# Substitutions in a nanobody designed against an ASCH domain protein

The starting design is a 122-residue nanobody (VHH) modelled against an ASCH domain-containing protein from Eubacteriales. All structures and binding effects described here are computed, not measured.

Target sequence: MKALSLHPYWAMKFLIGEKSVECRSWKTSYRGDILICASAKKEVGCISGMGLLIGKLVDIVPFEKKHLADSCMDELPENPSYAWIFDDFRVIYPIPIKGKLSLFEVDVPLQILPDDITDEEISDIFNPLIVV

Starting nanobody: QVQLVESGGGSAQPGGSLRLSCAVSGSTSNIISVGWFRQAPGKQRELVARIKVDRDYANYADSVKGRFTISRDNGWNTVYLQSNSLKPEDSAVYYCNVRRTPSGGIVQRNYWGQGTQVTVSS

The predicted pose of the binder on its target:
């Protein structure tokens, strides 16, 4: 599966569901599933060094003002910048991933959280991973 | 937990219309989006239409733009899909979807209905 590594702050924005657009200065012809990973950087209140969720990359377009809210950004980025548009998010059981630059391949089994998982079970899985 | 119950599926002729409904009940705080997905045999589930609650706008798949309209009641208790100018390619099981982050949680979740079949004859 293709994977993308983000600073833990931005990965948490995807995980909670506030972010659905990623800003990058580069693009790809690839469309489909991408494992969204938090990089190894330790940030208080974030999860680090983990694959967290799968998003479907549906389009890449030039970054415009209309993408600010979905990217959780306050200001337009410098040109050239592209909006990577994701949908169909599926949260996984977190798995350690060594991040790489750019779009990279991971060959590990990924387990999507079952549709009937409880909120308590999710908290038991994710809360211990938060950097204090 | 969120419960979703779809209705309004069935058979249609090409060029016909169907109105799908989804009753939303249970724990409905912190809804991010409501929407409709569909899955035809041998294909992946695809987004049809979605409303982002906080931004008061809808997104549509290119294949349904201008033909389908998503809407909801004021309380977000019912979500609708008005499906006009139906084509045989629209034949699929249609699923209601709610995306939500439970209060105090850090993880978004998808909630799915059981689905309703839409069949457009050729």
């Amino acid at each position: 599966m293709k994977a993308l590594s983000l600073h833990p702050y931005w990965a948490m924005k995807f995980l909670i569901g506030e972010k659905s657009v990623e800003c990058r200065s580069w693009k790809t012809s690839y469309r489909g599933d991408i494992l969204i990973c938090a990089s190894a950087k330790k940030e208080v209140g974030c999860i680090s060094g983990m694959g967290l969720l799968i998003g479907k990359l549906v389009d890449i377009v030039p970054f415009e003002k209309k993408h600010l809210a979905d990217s959780c950004m306050d200001e337009l980025p410098e040109n050239p910048s592209y909006a990577w548009i994701f949908d169909d998010f599926r949260v996984i059981y977190p798995i350690p991933i060594k991040g790489k630059l750019s779009l990279f391949e991971v060959d590990v089994p990924l387990q999507i959280l079952p549709d009937d998982i409880t909120d308590e079970e999710i908290s038991d899985i994710f809360n211990p991973l938060i950097v204090v | 937990q969120v419960q979703l119950v779809e209705s309004g599926g069935g058979s249609a002729q090409p060029g016909g219309s169907l109105r799908l409904s989804c009753a939303v009940s249970g724990s409905t705080s912190n809804i991010i989006s409501v929407g409709w997905f569909r899955q035809a045999p041998g294909k992946q589930r695809e987004l049809v239409a979605r409303i982002k609650v906080d931004r008061d706008y809808a997104n549509y798949a290119d294949s349904v733009k201008g033909r389908f309209t998503i809407s909801r009641d004021n309380g977000w208790n019912t979500v609708y899909l008005q499906s006009n100018s139906l084509k045989p390619e629209d034949s699929a099981v249609y699923y209601c979807n709610v995306r939500r982050t439970p209060s105090g949680g850090i993880v978004q979740r998808n909630y799915w209905g059981q689905g309703t079949q839409v069949t457009v004859s050729s």

Residues are numbered sequentially along each chain, not by an antibody scheme. The nanobody's CDR3 loop lies against target residues F14 to G17, with its V107 among the hydrophobic target side chains L15, V91, I122 and F126. From CDR2, K52 and R55 form salt bridges with target D70, while I32 of CDR1 rests on target G17.

Each variant is built on and compared with the baseline, the best design up to that point. Residues belong to the nanobody unless marked as the target's.

## T101Y and I106V

The calculation disfavors this pair. Y101 still touches target I16 but loses threonine's hydrogen bond to its backbone. V106 keeps its own backbone bond to that residue and adds contact with target M12. The lost bond may matter, although new polar contacts with target D119 appear elsewhere.

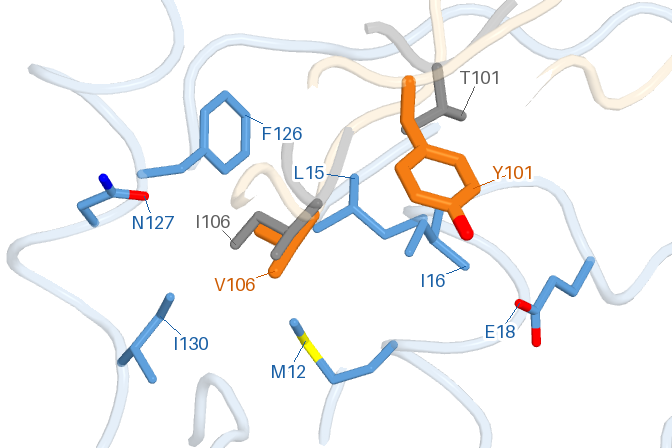
T101Y and I106V near target M12, I16 and I130, with old side chains gray, new ones orange and target residues blue. Each close-up shows one of several predicted models, with close polar atoms joined by dashes; some don't hold up in repeat predictions, and the text doesn't count them.

## T101S, G105L and N110D

This variant is strongly disfavored. S101 preserves the bond to target I16, and L105 adds packing on target D119 and I122. D110, however, loses the hydrogen bond to the backbone of target F89. Aspartate lacks asparagine's side-chain donor, making it a plausible culprit.

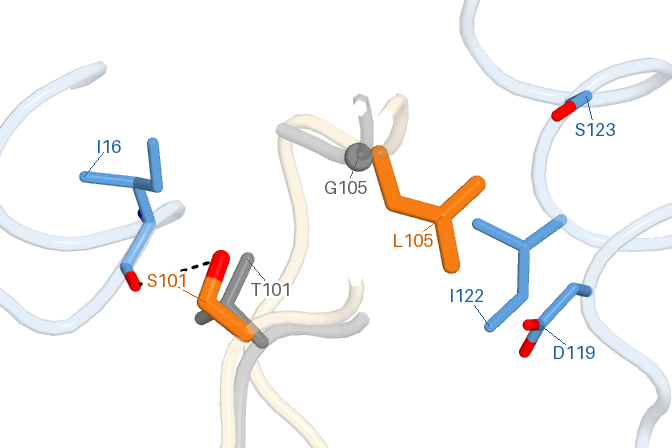
G105L and T101S beside target I16, D119 and I122.

## G105T

The calculation is indifferent to G105T. Glycine only grazes target I16, whereas threonine rests against target D119 without evident benefit. The starting design remains the baseline.

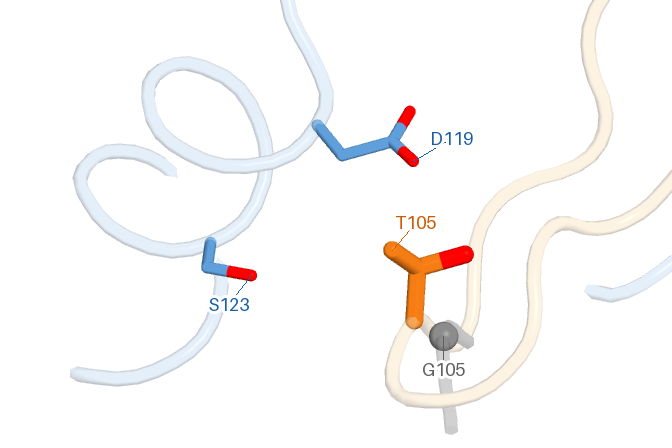
G105T beside target D119 and S123.

## I32L, K52W and I106N

Together these are heavily disfavored. L32 still rests on target G17, but W52 loses lysine's hydrogen bond to target S20 and salt bridge with target D70. N106 keeps its backbone bond while giving up contact with target I130. Either loss could contribute.

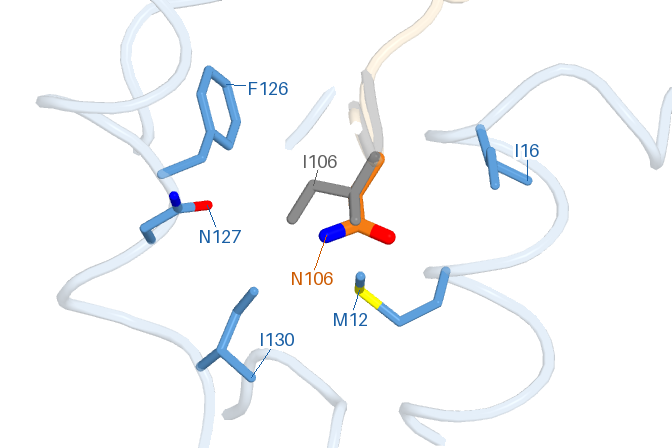
I106N near target M12, I16 and I130.

## P102F and Y111M

The calculation strongly disfavors this pair and cannot place the nanobody reliably. P102 lies against target D119 in the baseline, while Y111 has no lasting contact. Losing proline's rigidity might unsettle CDR3, but the two effects cannot be separated.

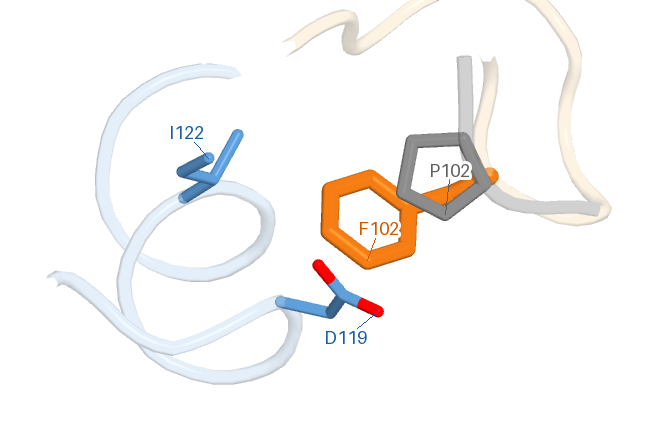
P102F near target D119 and I122, with the variant laid onto the earlier design's pose.

## V107P

V107P is strongly disfavored, and its binding mode is uncertain. Valine fits among target L15, V91, I122 and F126. Proline changes the side-chain shape and constrains the backbone, probably spoiling that fit.

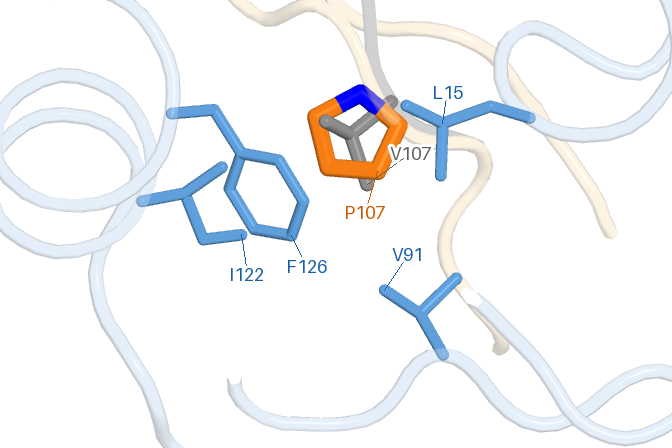
V107P among target L15, V91, I122 and F126.

## G105T and I106F

This pair is favored by the calculation and becomes the baseline. T105 again meets target D119. F106 retains the backbone bond to target I16 and extends isoleucine's packing on target I130 across target M12, L15, I16, F126 and N127. Since G105T alone is neutral, the gain likely comes from the ring covering this largely hydrophobic surface.

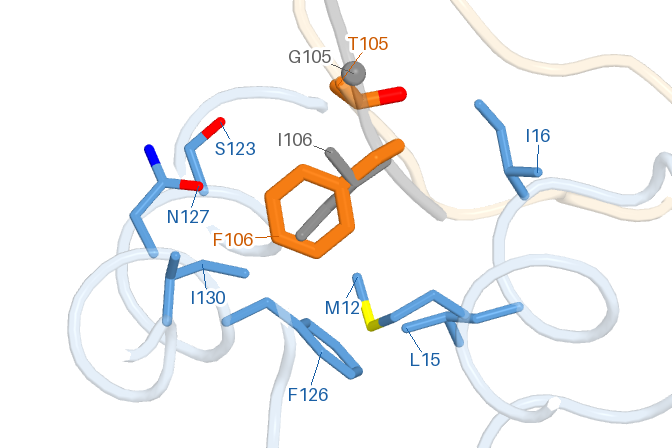
I106F and G105T near target M12, L15, I16, F126 and I130.

## V107L and R109L

These substitutions are sharply disfavored, leaving no dependable model of the complex. Leucine may be too large for the hollow that V107 fills. At 109, it cannot reproduce arginine's salt bridge with target D119 or hydrogen bonds to the backbone of target D115 and I117.

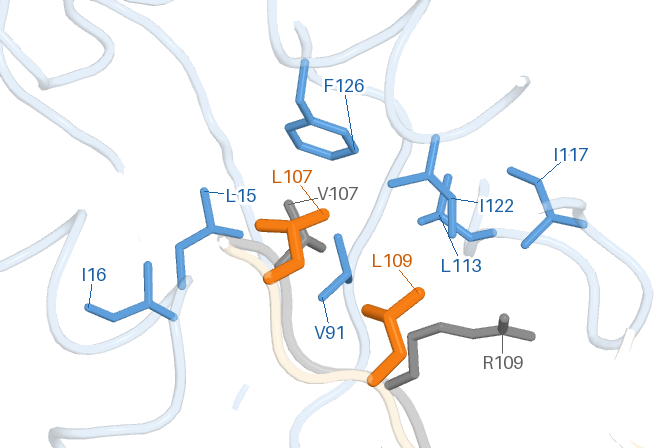
R109L and V107L near target L15, V91, I117 and I122.

## S33G and Y57L

The calculation favors this variant, which is carried forward. Neither serine nor glycine at 33 holds a contact with the target, L57 gives up tyrosine's hydrogen bond to target D70, and R99 leaves target F89. The contacts do not explain the gain.

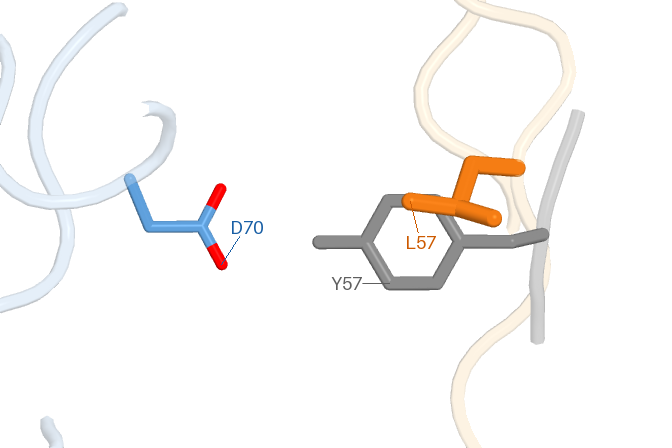
Y57L beside target D70.

## K52W and Q108M

This combination is strongly disfavored. W52 loses the salt bridge with target D70. M108 keeps the backbone pairing with target L15 and adds packing on target I16, but cannot supply glutamine's hydrogen bond to the backbone of target F14. Framework residues F37 and L47 also lose contact with target D88 and D87.

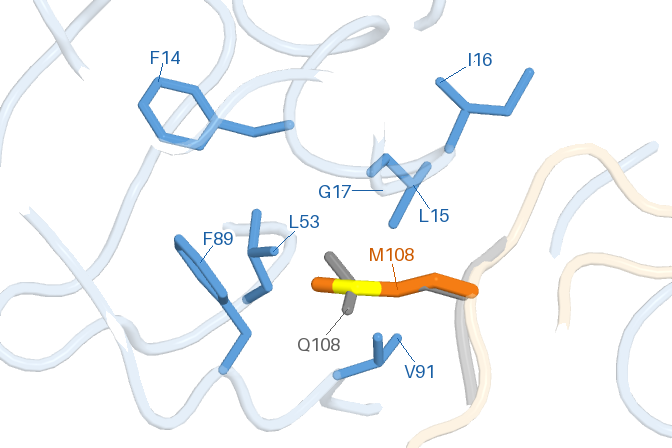
Q108M near target F14, L15, I16 and F89.

## R50Q, R100K and F106L

The three together are favored and form the new baseline. Q50 drops arginine's bonds to target S20 and D70, and K100 drops a salt bridge with target D119. L106 keeps its backbone bond, but its packing shrinks to target M12. K52 gains a hydrogen bond to target S20, perhaps because it no longer competes with R50, but the improvement is otherwise unexplained.

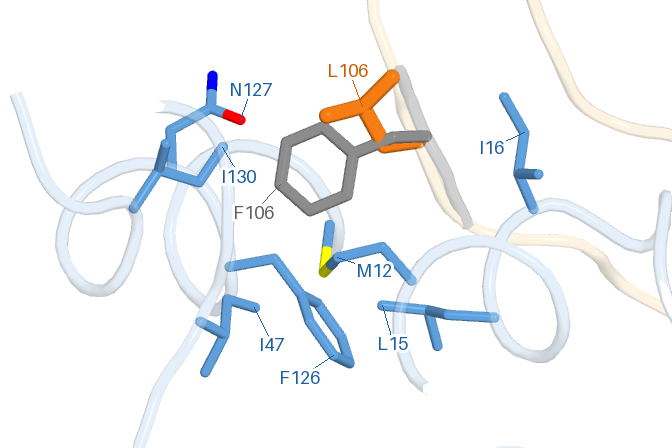
F106L near target M12, L15, I16 and F126.

## I32K, Q50R and L106F

The calculation heavily disfavors this set. F106 recovers its broad packing, but R50 only brushes target F86 and D87, and K32 loses isoleucine's firm contact with target G17. Because R50 and F106 both belong to an earlier baseline, suspicion falls on the new charge at 32, though it is not tested alone.

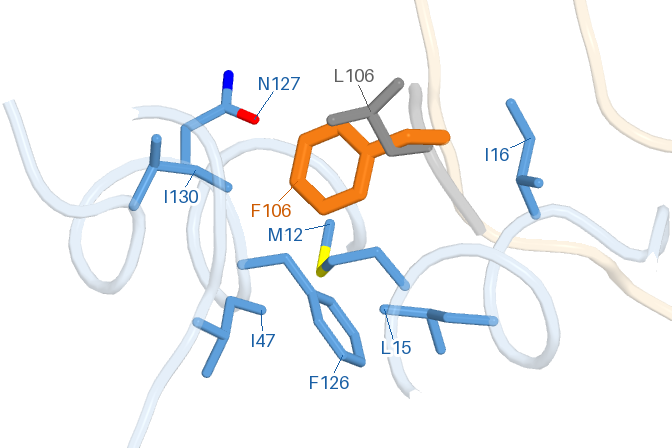
L106F near target M12, L15, I16 and F126.

## I32L, P102T and T105N

This variant is neither favored nor disfavored, so the baseline stands. L32 keeps the contact with target G17. T102 adds packing on target I122 as N105 loses it. S103 gains hydrogen bonds to target D119 while T101 loses its bond to target I16, so the changes may cancel.

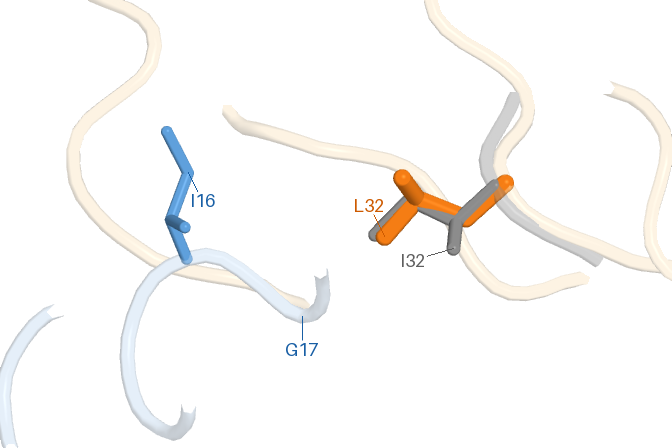
I32L beside target I16 and G17.

## K52W and Q108M on the current baseline

The pair is again strongly disfavored. W52 leans on target S20 but forms neither of lysine's polar bonds. M108 now reaches target V91 as well, yet still lacks the bond to target F14. Extra hydrophobic contact appears a poor exchange for these interactions.

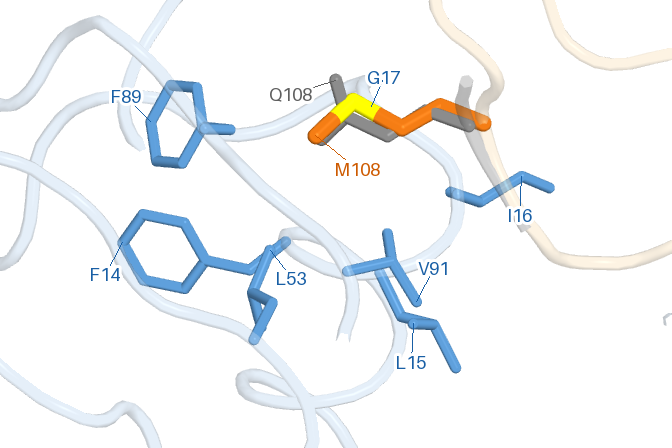
Q108M near target F14, L15, F89 and V91.

## K52W and R99I

This variant is also strongly disfavored, and its placement is unreliable. In the baseline R99 only skims target G17 and F89, so losing the bonds from K52 to target S20 and D70 is the likelier cause.

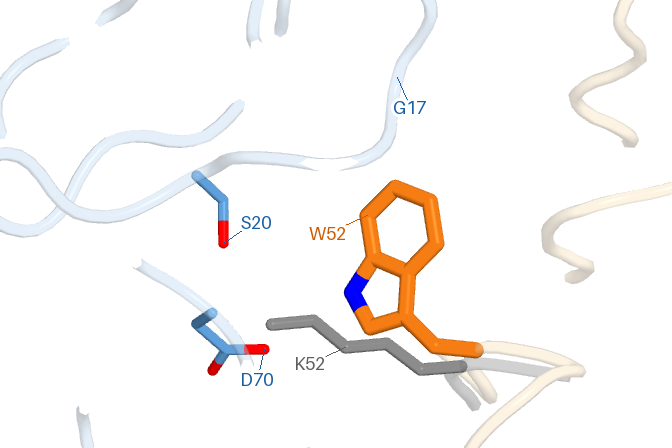
K52W near target G17, S20 and D70.

## G104T

The calculation favors G104T, and it joins the baseline. Glycine lightly touches target S123, and threonine also grazes target D119. Such faint contacts explain little, though threonine may help by stiffening the loop.

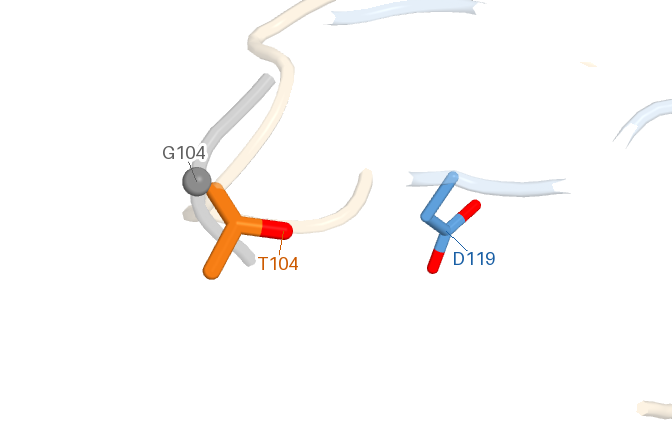
G104T beside target D119.

## N110E

N110E is strongly disfavored. Glutamate loses the hydrogen bond to the backbone of target F89 and brings a negative charge near target D88. With the earlier N110D variant, this suggests that the position needs a donor and tolerates acids poorly.

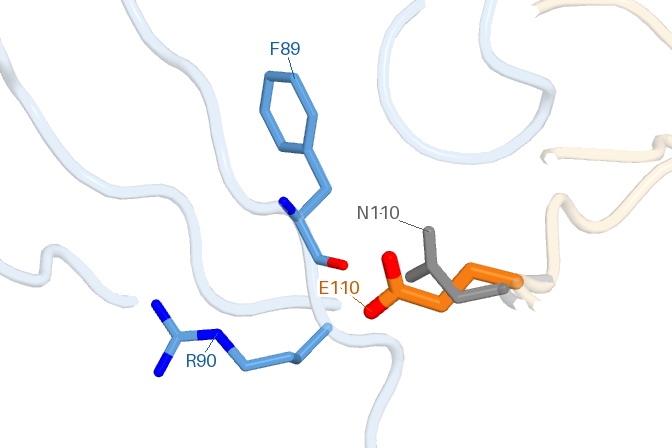
N110E beside target F89 and R90.

## The resulting design

The best design is the baseline established by G104T. Relative to the start it carries S33G, R50Q, Y57L, R100K, G104T, G105T and I106L. The calculation favors it by a wide margin and models its interface with confidence.

Final nanobody: QVQLVESGGGSAQPGGSLRLSCAVSGSTSNIIGVGWFRQAPGKQRELVAQIKVDRDLANYADSVKGRFTISRDNGWNTVYLQSNSLKPEDSAVYYCNVRKTPSTTLVQRNYWGQGTQVTVSS

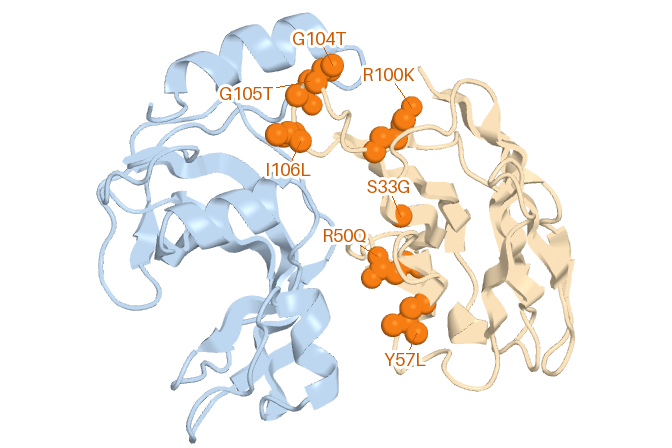
The whole final complex, with the target pale blue, the nanobody pale orange and side chains that differ from the start as orange spheres.

## What the target wants from a binder

The predictions favor a CDR3 that combines a close hydrophobic fit with hydrogen bonds to the target's backbone. Valine suits position 107, among target L15, V91, I122 and F126. Around it, T101, Q108, R109 and N110 bond to the backbone of target I16, F14, D115 and I117, and F89 respectively, and R109 also pairs with target D119. Single substitutions support the roles of V107 and N110, while evidence for the others comes from combined changes.

Outside CDR3, the predictions favor positive K52 and R55 facing target D70, and isoleucine or leucine at 32 against target G17. Framework F37, R45 and L47 add contacts around target D87 and D88. Position 106 accepts leucine or phenylalanine, and threonine is favored at 104 and tolerated at 105.

Proline at 107 and acids at 110 are best avoided, as is tryptophan at 52, which appears only in strongly disfavored variants, though never alone. More contact is not reliably better: some favored variants shed peripheral bonds while keeping the central ones.